# What Does This Helical Target Ask of a Nanobody?

Two sequences come first. Residues are numbered sequentially along each chain, not by an antibody scheme.

The target, an antiterminator Q family protein from Gammaproteobacteria (possibly one domain of it): MSTVDTDLQLERWGRWVRTSSGIPKCNGIMGRIADMAGGVVGEEPMQDDEAMLIDRLVGMVGNRKSQMHKRALIGWYIHEYETLRALGKAMGVSKDKAGQLKNEAVAWIDGALSGQAAMSA

The starting nanobody: QVQLVESGGGLVQAGGSLRLSCAASGSISSYYEMGWYRQAPGKQREVVATSNNRGRIYYADSVKGRFTISRDNDKNTVDLQMNNLKPEDTADYYCRALDIDRGFEYYIYWGQGTQVTVSS

Predicted starting complex, target first:
């Protein structure tokens, strides 16, 4: 599983948590691709079992990486800060540091999901 | 300690109506989002309708136009009015509350469920 695929699964997880917040209507490239294909990338409903696995892994990031990594994931995917600058401001770090924390946390989750899939096979 | 208690389920003929209520131990306005979910036998739990504390409402496509979610501040409940019920609506219905903490935490609370059976 790539980190792009893991980012999409984390977006699905965030929507599983906060359903009425919804995915913002997207006027960017991803929104246009989804409209042309008759859907939105990452829109299929996440299954409870999938979401609980992701939720457990997000919890583990706090211990396996740091609490700041976990905060970056929760801030980005659940609180829906629209930019890394907004996330950084909320976390008390620079936008570059917020991005680094988020990307490192996503990479850790990606590795864990790849290991889980291998064990299930 | 958050407690959610569902009521209003039962057996109803197709085309009939039911009103579900979810009573919360704390003020319903304090939760980021409250909603109704359902799980039919052998199927996965799915969202039915949600209402957040900023006035945004969501309905699953399968219930739009038939179900209405509302907040009753006097009773401190989140209600689901279900009209024109179909056998496909047969499921256990669950109330869910979501609290999103400014400290980068979130908490999901579930009720115990109430059974709705729609006979043909």
């Amino acid at each position: 599983m790539s980190t792009v695929d893991t980012d999409l699964q984390l977006e699905r997880w965030g929507r599983w948590v906060r359903t009425s917040s919804g995915i913002p209507k997207c006027n960017g490239i991803m929104g246009r691709i989804a409209d042309m294909a008759g859907g939105v990338v990452g829109e299929e409903p996440m299954q409870d079992d999938e979401a609980m696995l992701i939720d457990r892994l997000v919890g583990m990031v706090g211990n396996r990486k740091s609490q700041m990594h976990k905060r970056a994931l929760i801030g980005w995917y659940i609180h829906e800060y629209e930019t890394l600058r907004a996330l950084g401001k909320a976390m008390g770090v620079s936008k570059d540091k917020a991005g680094q924390l988020k990307n490192e946390a996503v990479a850790w989750i990606d590795g864990a999901l790849s290991g889980q899939a291998a064990m299930s096979a | 300690q958050v407690q959610l208690v569902e009521s209003g389920g039962g057996l109803v003929q197709a085309g009939g109506s039911l009103r579900l209520s979810c009573a919360a131990s704390g003020s319903i306005s304090s939760y980021y989002e409250m909603g109704w979910y359902r799980q039919a036998p052998g199927k996965q739990r799915e969202v039915v309708a949600t209402s957040n504390n900023r006035g945004r409402i969501y309905y699953a496509d399968s219930v739009k136009g038939r179900f209405t979610i509302s907040r009753d501040n006097d009773k401190n409940t989140v209600d689901l009015q279900m009209n024109n019920l179909k056998p496909e609506d047969t499921a256990d219905y669950y109330c869910r509350a979501l609290d999103i903490d400014r400290g980068f935490e979130y908490y999901i609370y579930w009720g115990q469920g109430t059974q709705v059976t729609v006979s043909s």

Where does the starting nanobody sit? It is modelled on a mostly helical surface of the target. Its CDR3 does much of the work: binder Phe104 packs against target Arg71, Gly75, Ala90 and Met91, while binder Tyr106 packs among Trp13, Val17, Ile74 and Ile78 and hydrogen-bonds to Asp55. CDR1 and CDR2 lie near target Arg18, Thr19 and Ser20. Everything that follows, structures and rankings alike, is computed; no affinity has been measured, and whether any of these designs binds is unknown.

## 1. Positions 32 and 33 in CDR1

What happens when CDR1 takes Y32I and E33Q together? The candidate ranks better and becomes the incumbent. Binder Tyr32 packs on target Arg18 and Glu33 hydrogen-bonds to Thr19; afterwards Ile32 packs on His79 and Gln33 on Arg18. The pose shifts too. Binder Arg45 loses its salt bridge with target Asp48, while binder Arg54 gains a hydrogen bond to the backbone of Glu80. One plausible reason is that greasy Ile32 suits its new neighbor, but the pair cannot be separated.

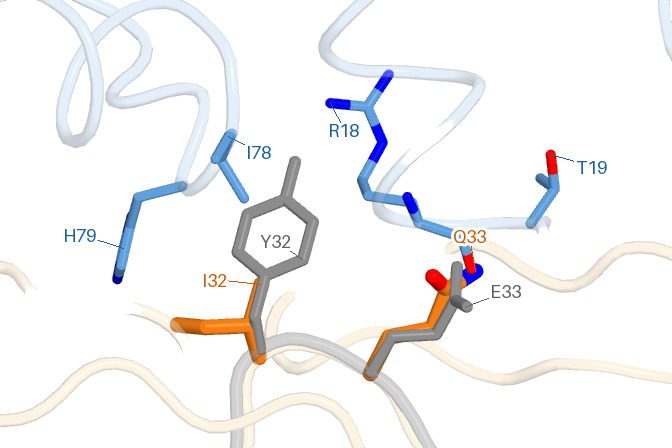
Y32I and E33Q near target Arg18, Thr19, Ile78 and His79, with old side chains gray, new ones orange and target residues blue. Each close-up shows one of several predicted models, with close polar atoms joined by dashes; some don't hold up in repeat predictions, and the text doesn't count them.

## 2. Positions 33, 100 and 106

Can the incumbent take Q33E in CDR1 with I100L and Y106D in CDR3? Predicted binding is far weaker, and the incumbent stays. Before the change, binder Gln33 packs on target Arg18, Ile100 on Ile74, Ile78 and His79, and Tyr106 on Val17 and Ile78 while hydrogen-bonding to Asp55. Afterwards the model offers no placement reliable enough to read. Asp106 would bring a negative charge toward the target's own negative Asp55, a likely but unisolated source of trouble.

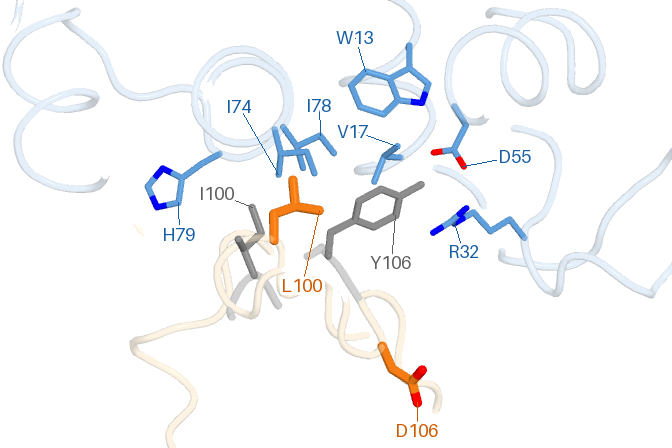
I100L and Y106D, with the variant laid onto the earlier design's pose, near target Asp55, Ile74, Ile78 and His79.

## 3. Positions 54, 96 and 106

What if R54I in CDR2 joins R96W and Y106F in CDR3? This is a much poorer predicted binder, so the incumbent is kept. Binder Arg54 had hydrogen-bonded to target His79 and the backbone of Glu80, and Arg96 to the backbones of Val17, Arg18 and Ser20. Tyr106 had held Asp55. No dependable arrangement replaces these contacts. Phe106 keeps the ring but lacks the hydroxyl, so it cannot hydrogen-bond to Asp55; that may contribute, alongside the two lost arginines.

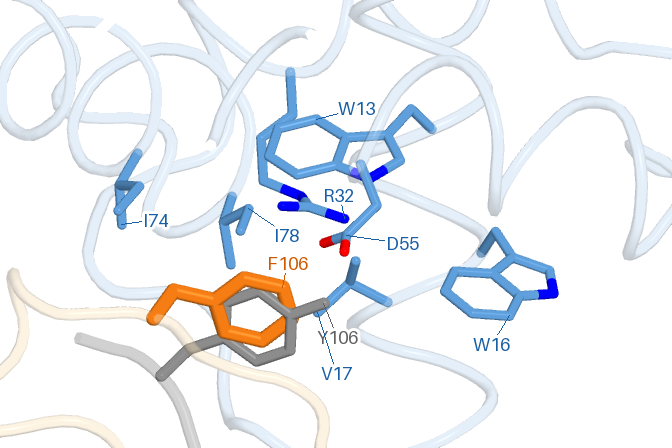
Y106F near target Trp13, Val17, Asp55, Ile74 and Ile78.

## 4. Positions 30, 31 and 58

Do mutations away from the contacts matter? Take S30R and Y31F in CDR1 with Y58D in CDR2. The result is a predicted gain, and this candidate becomes the incumbent. Yet none of the three residues has a steady target contact in the incumbent, and none acquires one. The pose shifts, and the backbone of binder Arg45 gains a hydrogen bond to target Ser21. The contacts do not explain the improvement, nor say which mutation matters.

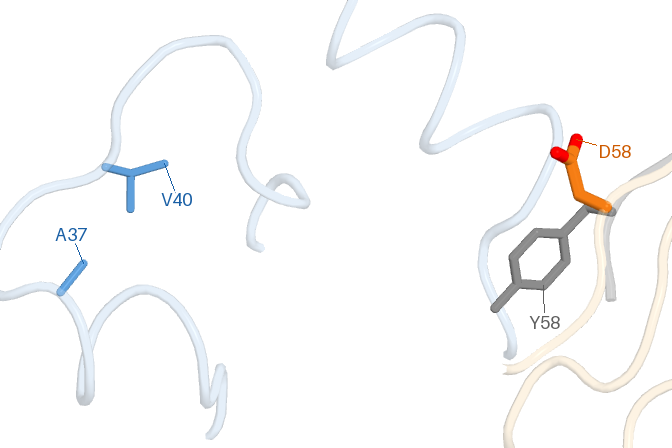
Y58D, with target Ala37 and Val40 drawn.

## 5. Positions 32, 98 and 103

How does the new incumbent respond to I32L in CDR1 plus L98Y and G103H in CDR3? It ranks far worse, and the candidate is set aside. Binder Ile32 packs on target His79, Leu98 on Val17 and Arg18, and Gly103 only grazes Arg71. With all three changed, the predicted complex is too uncertain to interpret. Tyr98 is bulkier than leucine and may fit poorly between its neighbors, though the other two mutations share the blame.

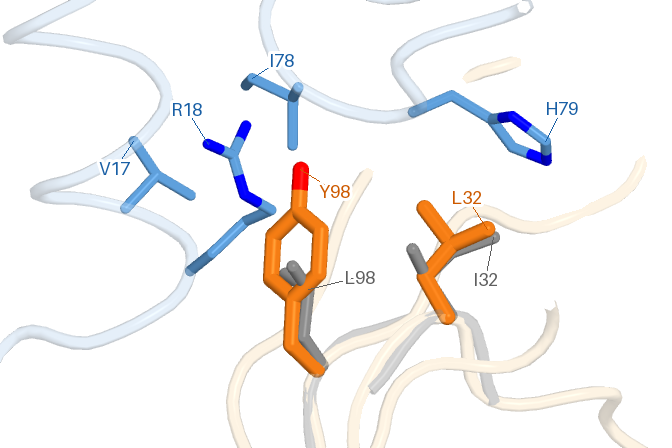
I32L and L98Y, with the variant laid onto the earlier design's pose, near target Val17, Arg18, Ile78 and His79.

## 6. Positions 100, 103 and 104

What if three CDR3 residues change at once, as I100Y, G103E and F104Q? A large predicted loss follows; the incumbent stands. Binder Ile100 had packed on target Ile74, Ile78 and His79, and Phe104 on Arg71, Gly75, Ala90 and Met91. The model no longer commits to a pose. Gln104 is polar and has no aromatic ring, so it probably replaces Phe104 badly beside Ala90 and Met91, but it is not tested alone.

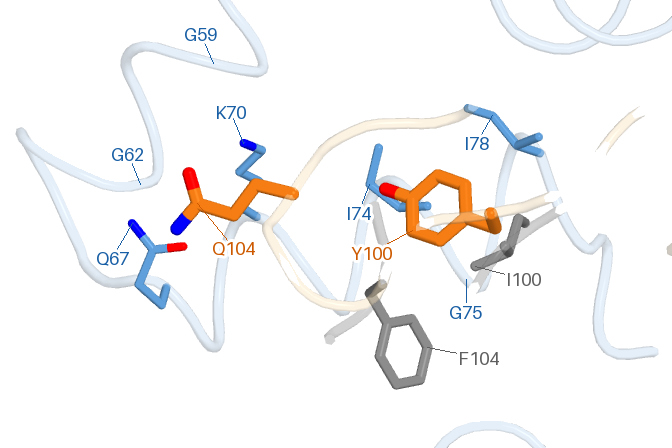
I100Y and F104Q, with the variant laid onto the earlier design's pose, near target Gln67, Ile74, Gly75 and Ile78.

## 7. Positions 33, 57 and 103

Would Q33E fare differently in new company, with I57T in CDR2 and G103N in CDR3? The candidate is a better predicted binder and becomes the incumbent. Binder Gln33 had packed on target Arg18 and hydrogen-bonded to its backbone; Glu33 packs on Arg18 and Thr19 and forms a salt bridge with Arg18. Position 57 has no steady contact before or after, and residue 103 still only brushes Arg71. Opposite charges at Glu33 and Arg18 offer a likely reason, although the pose also shifts.

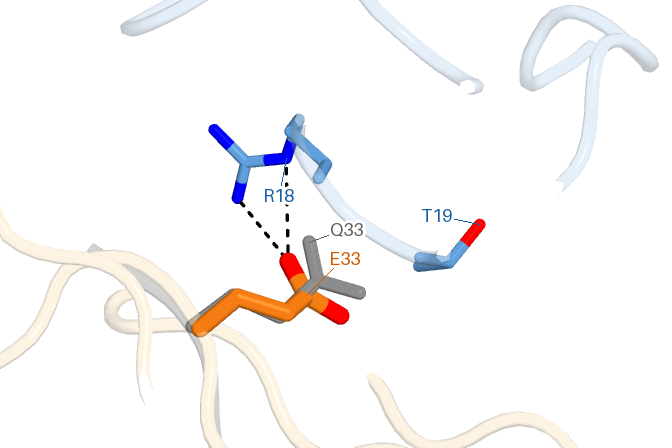
Q33E near target Arg18 and Thr19.

## 8. Positions 53, 103 and 104

Can extra polar contacts help? Consider N53H in CDR2 with N103D and F104Y in CDR3. Predicted binding is much weaker, and the incumbent remains. That is striking, because new contacts do appear: binder His53 packs on target His79 and hydrogen-bonds to its backbone, Asp103 forms a salt bridge with Arg71, and Tyr104 hydrogen-bonds to the backbone of Ala90. But Tyr104 no longer packs on Ala90 or Met91, and Glu33 loses its salt bridge with Arg18. These losses may outweigh the gains.

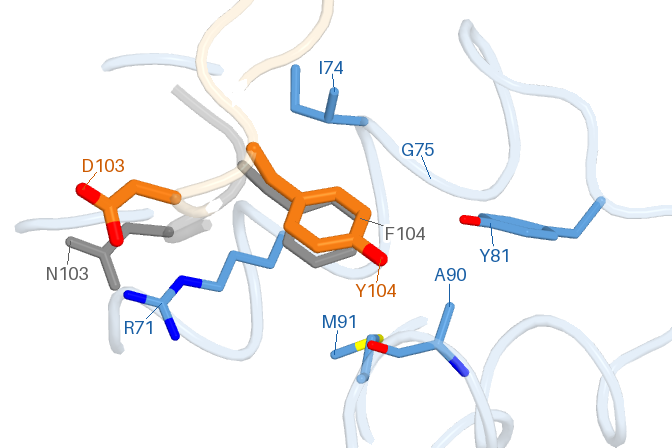
N103D and F104Y near target Arg71, Ile74, Gly75, Ala90 and Met91.

## 9. Positions 96, 100 and 104

Could R96Q, I100M and F104H share the work of the CDR3 residues they replace? The candidate ranks far worse, leaving the incumbent in place. Binder Arg96 had hydrogen-bonded to the backbones of target Val17 and Arg18, Ile100 had packed on Ile74, Ile78 and His79, and Phe104 had covered Ala90 and Met91. No trustworthy pose emerges to show what takes over. His104 is aromatic but more polar than phenylalanine, perhaps a poorer match for those nonpolar neighbors.

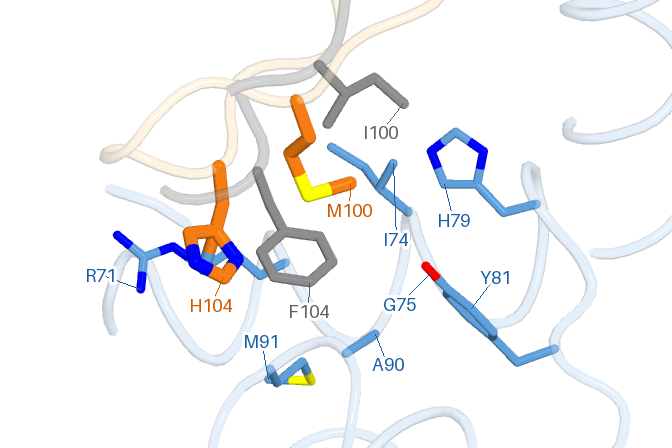
I100M and F104H near target Arg71, Ile74, His79, Ala90 and Met91.

## 10. Positions 56 and 96

What does R56T in CDR2 do when paired with R96P in CDR3? There is a large predicted loss, and the incumbent is unchanged. Binder position 56 makes no steady contact with either residue. At position 96, arginine's hydrogen bonds to the backbones of target Val17 and Arg18 vanish, and proline makes no steady contact. The pose shifts, with Arg54 now packing on Glu80. Proline's side chain cannot hydrogen-bond, which points toward position 96 without proving it.

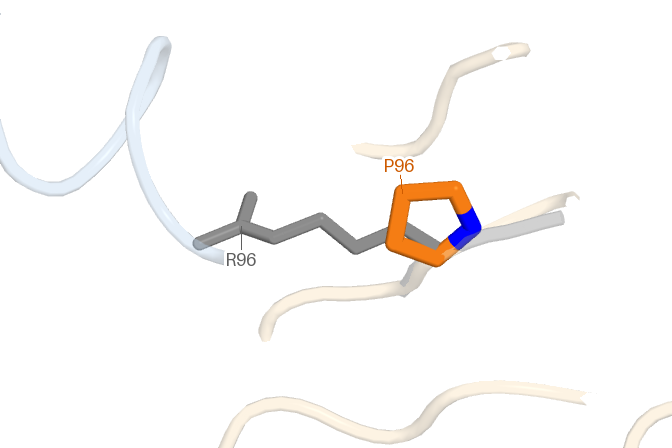
R96P, with the old binder laid onto the new pose and no target residue close enough to be drawn.

## 11. Positions 104 and 108

Is a greasy side chain at 104 enough? F104L is tried with I108A, both in CDR3. This is a far poorer predicted binder, and the incumbent holds. Binder Phe104 had packed on target Arg71, Gly75, Ala90 and Met91, while Ile108 made only slight contact with Val17. The new model is not firm enough to assign contacts. Leucine is nonpolar but lacks an aromatic ring, which may be what the site misses, though Ala108 also trims away bulk.

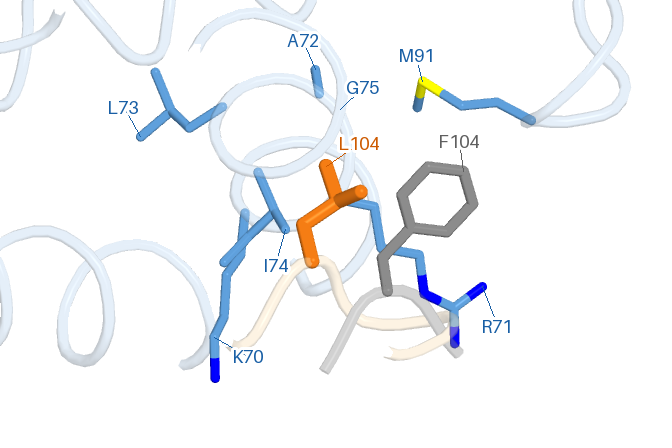
F104L, with the variant laid onto the earlier design's pose, near target Arg71, Ile74, Gly75 and Met91.

## 12. Positions 32 and 33, revisited

What if CDR1 takes I32Y and E33Q? The candidate ranks worse, a plain loss rather than a collapse, so the incumbent stays. Binder Tyr32 packs on target Arg18 and His79 and hydrogen-bonds to the backbone of His79. Gln33 hydrogen-bonds to the backbone of Arg18, but the salt bridge made by Glu33 is gone. Losing that charge pairing is a reasonable suspect. The pose also shifts, and binder Ile100 no longer packs on target Ile74.

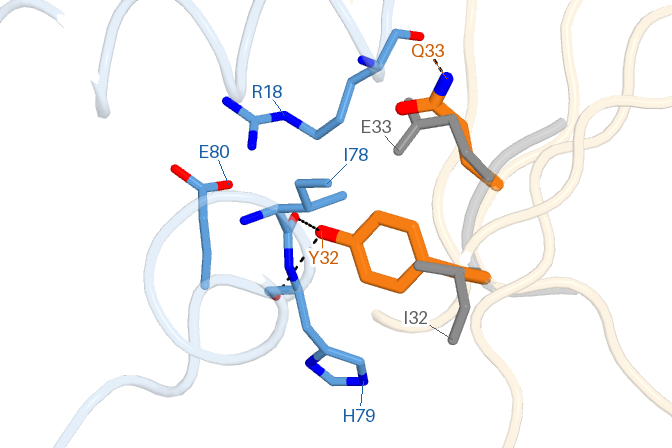
I32Y and E33Q, with the old binder laid onto the new pose, near target Arg18, Ile78, His79 and Glu80.

## 13. Positions 96 and 98

Can aromatic rings replace both residues in R96F and L98Y? Predicted binding falls sharply, and the incumbent survives. Binder Arg96 had hydrogen-bonded to the backbones of target Val17 and Arg18, with Leu98 packing on the same two residues. The altered interface cannot be modelled with assurance. Phe96 has no side-chain group for hydrogen bonding, a probable weakness, though Tyr98 may add its own.

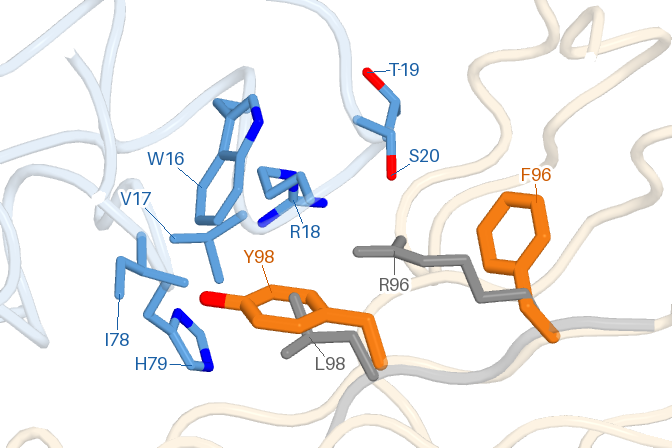
R96F and L98Y, with the variant laid onto the earlier design's pose, near target Val17, Arg18, Thr19 and His79.

## 14. Positions 96, 98 and 106

Does a subtler change at 98 help, when L98I comes with R96P and Y106L? It does not: the candidate ranks far worse and is not carried forward. The incumbent's Arg96 bonds to the target backbone at Val17 and Arg18, Leu98 packs on both residues, and Tyr106 reaches Asp55. The variant has no well-defined pose. Neither Pro96 nor Leu106 can supply the lost side-chain hydrogen bonds, which probably hurts; the effect of Ile98 stays hidden.

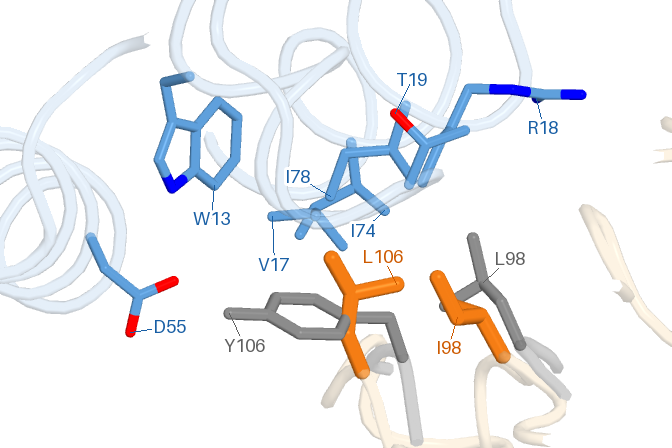
L98I and Y106L, with the variant laid onto the earlier design's pose, near target Val17, Arg18, Asp55 and Ile78.

## 15. Positions 103, 104 and 106

What becomes of the CDR3 tip with N103I, F104P and Y106H? A large predicted loss, and no change of incumbent. Binder Asn103 had barely met target Arg71, but Phe104 had packed on Arg71, Gly75, Ala90 and Met91, and Tyr106 had joined Val17, Ile78 and Asp55. The prediction gives no secure replacement. Pro104 lacks the aromatic ring, a likely handicap, but three mutations arrive together.

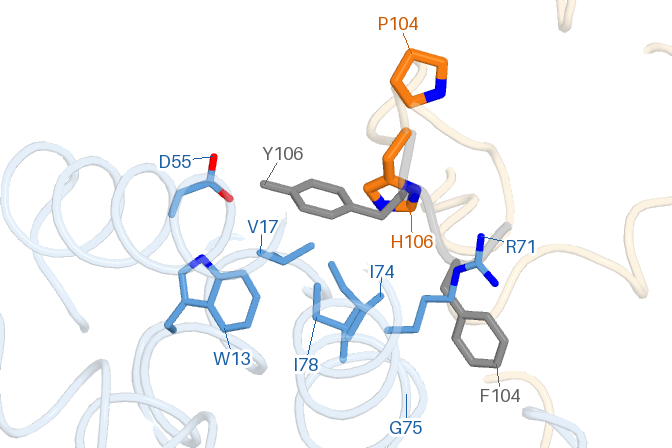
F104P and Y106H, with the variant laid onto the earlier design's pose, near target Val17, Asp55, Arg71 and Gly75.

## 16. Positions 54 and 106

Is a positive charge at 54 sufficient, if R54K is combined with Y106F? The pair makes a much poorer predicted binder, and the incumbent stays. Binder Arg54 hydrogen-bonds to the backbone of target Glu80 and forms a salt bridge with Glu82; Tyr106 hydrogen-bonds to Asp55. The new pose is too doubtful to compare. Lysine keeps the charge, but Phe106 cannot keep the bond to Asp55, so that loss is a fair suspect.

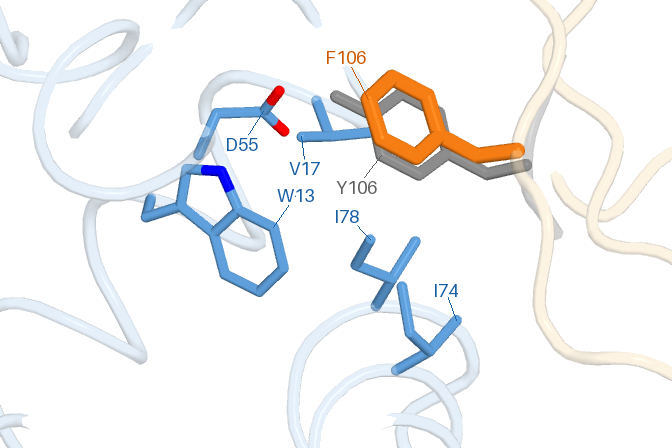
Y106F, with the variant laid onto the earlier design's pose, near target Val17, Asp55, Ile74 and Ile78.

## 17. Positions 104 and 106

What if the two aromatics trade identities, F104Y and Y106F? The candidate ranks far worse, and the incumbent is retained. Both rings survive, yet the model finds no convincing pose. Binder Phe104 had packed on target Arg71, Gly75, Ala90 and Met91, and Tyr106 had bonded to Asp55. The hydroxyl has moved from one position to the other, so its location probably matters as well as the rings.

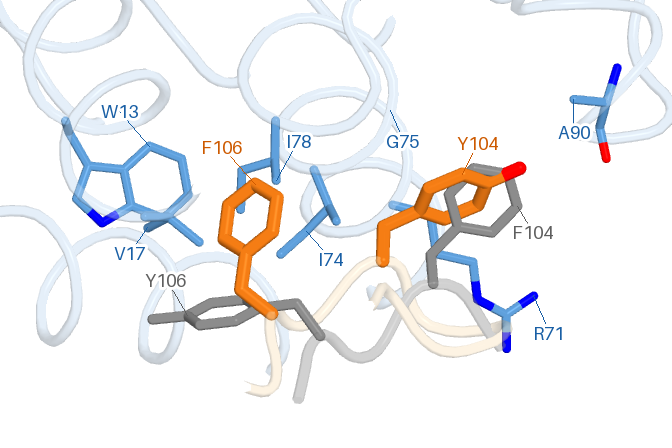
F104Y and Y106F, with the variant laid onto the earlier design's pose, near target Val17, Arg71, Gly75 and Ala90.

## 18. Positions 52, 98 and 106

And N52Y in CDR2 with L98P and Y106L in CDR3? Predicted binding is far weaker, so the incumbent again stays. Binder Asn52 had only touched target Arg18 lightly, while Leu98 packed on Val17 and Arg18 and Tyr106 on Val17 and Ile78, with its bond to Asp55. The resulting pose cannot be trusted. Leu106 has neither ring nor hydroxyl, a probable cost that the other mutations obscure.

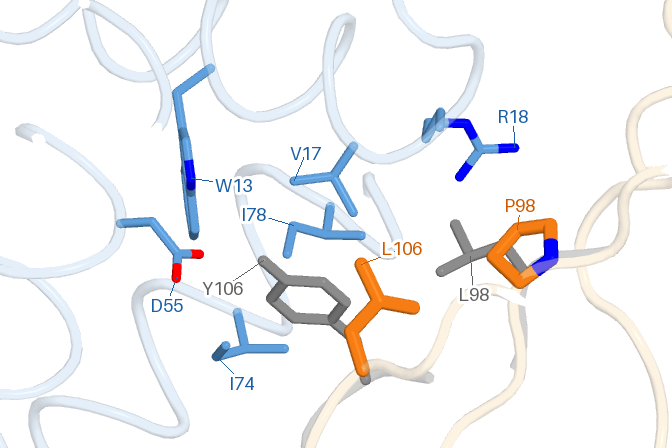
L98P and Y106L, with the variant laid onto the earlier design's pose, near target Val17, Arg18, Asp55 and Ile78.

## What does this target want?

The overall best is the candidate from the seventh question, predicted to be a far better binder than the start: QVQLVESGGGLVQAGGSLRLSCAASGSISRFIEMGWYRQAPGKQREVVATSNNRGRTDYADSVKGRFTISRDNDKNTVDLQMNNLKPEDTADYYCRALDIDRNFEYYIYWGQGTQVTVSS

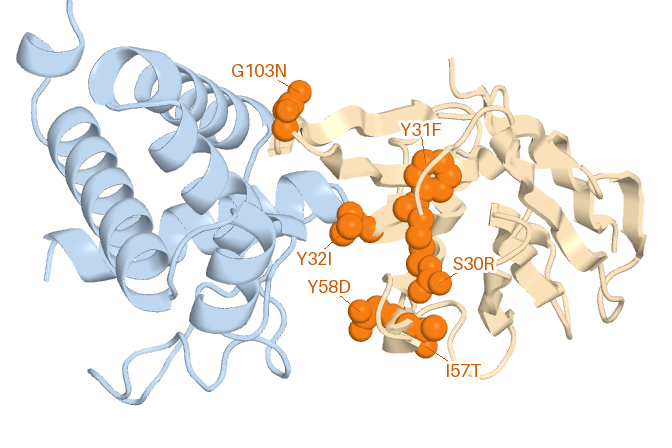
The whole final complex, with the target pale blue, the binder pale orange and the side chains that differ from the start as orange spheres.

The predictions favor a CDR3 that keeps an aromatic, nonpolar Phe104 against target Arg71, Gly75, Ala90 and Met91, and a Tyr106 offering both ring and hydroxyl near Val17, Ile78 and Asp55. Every replacement tried at either position ranks far worse, though always in company. Arg96, bonding to the backbones of Val17 and Arg18, looks similarly hard to replace; Leu98 and Ile100 seem best left as medium-sized nonpolar residues, with the same caution.

In CDR1, the predictions favor Ile32 near His79 and a negative Glu33 facing Arg18. The support for Glu33 depends on context: E33Q is part of the first gain, and Q33E appears in both a loss and a gain. In CDR2, Arg54 suits Glu80 and Glu82, but neither replacement is tested alone.

What should be avoided? Chiefly, polar or ringless residues at 104, loss of the hydroxyl at 106, and trading core packing for new polar contacts at the edge. Positions 30, 31, 57 and 58 accept change in the improved designs, for reasons the contacts leave open.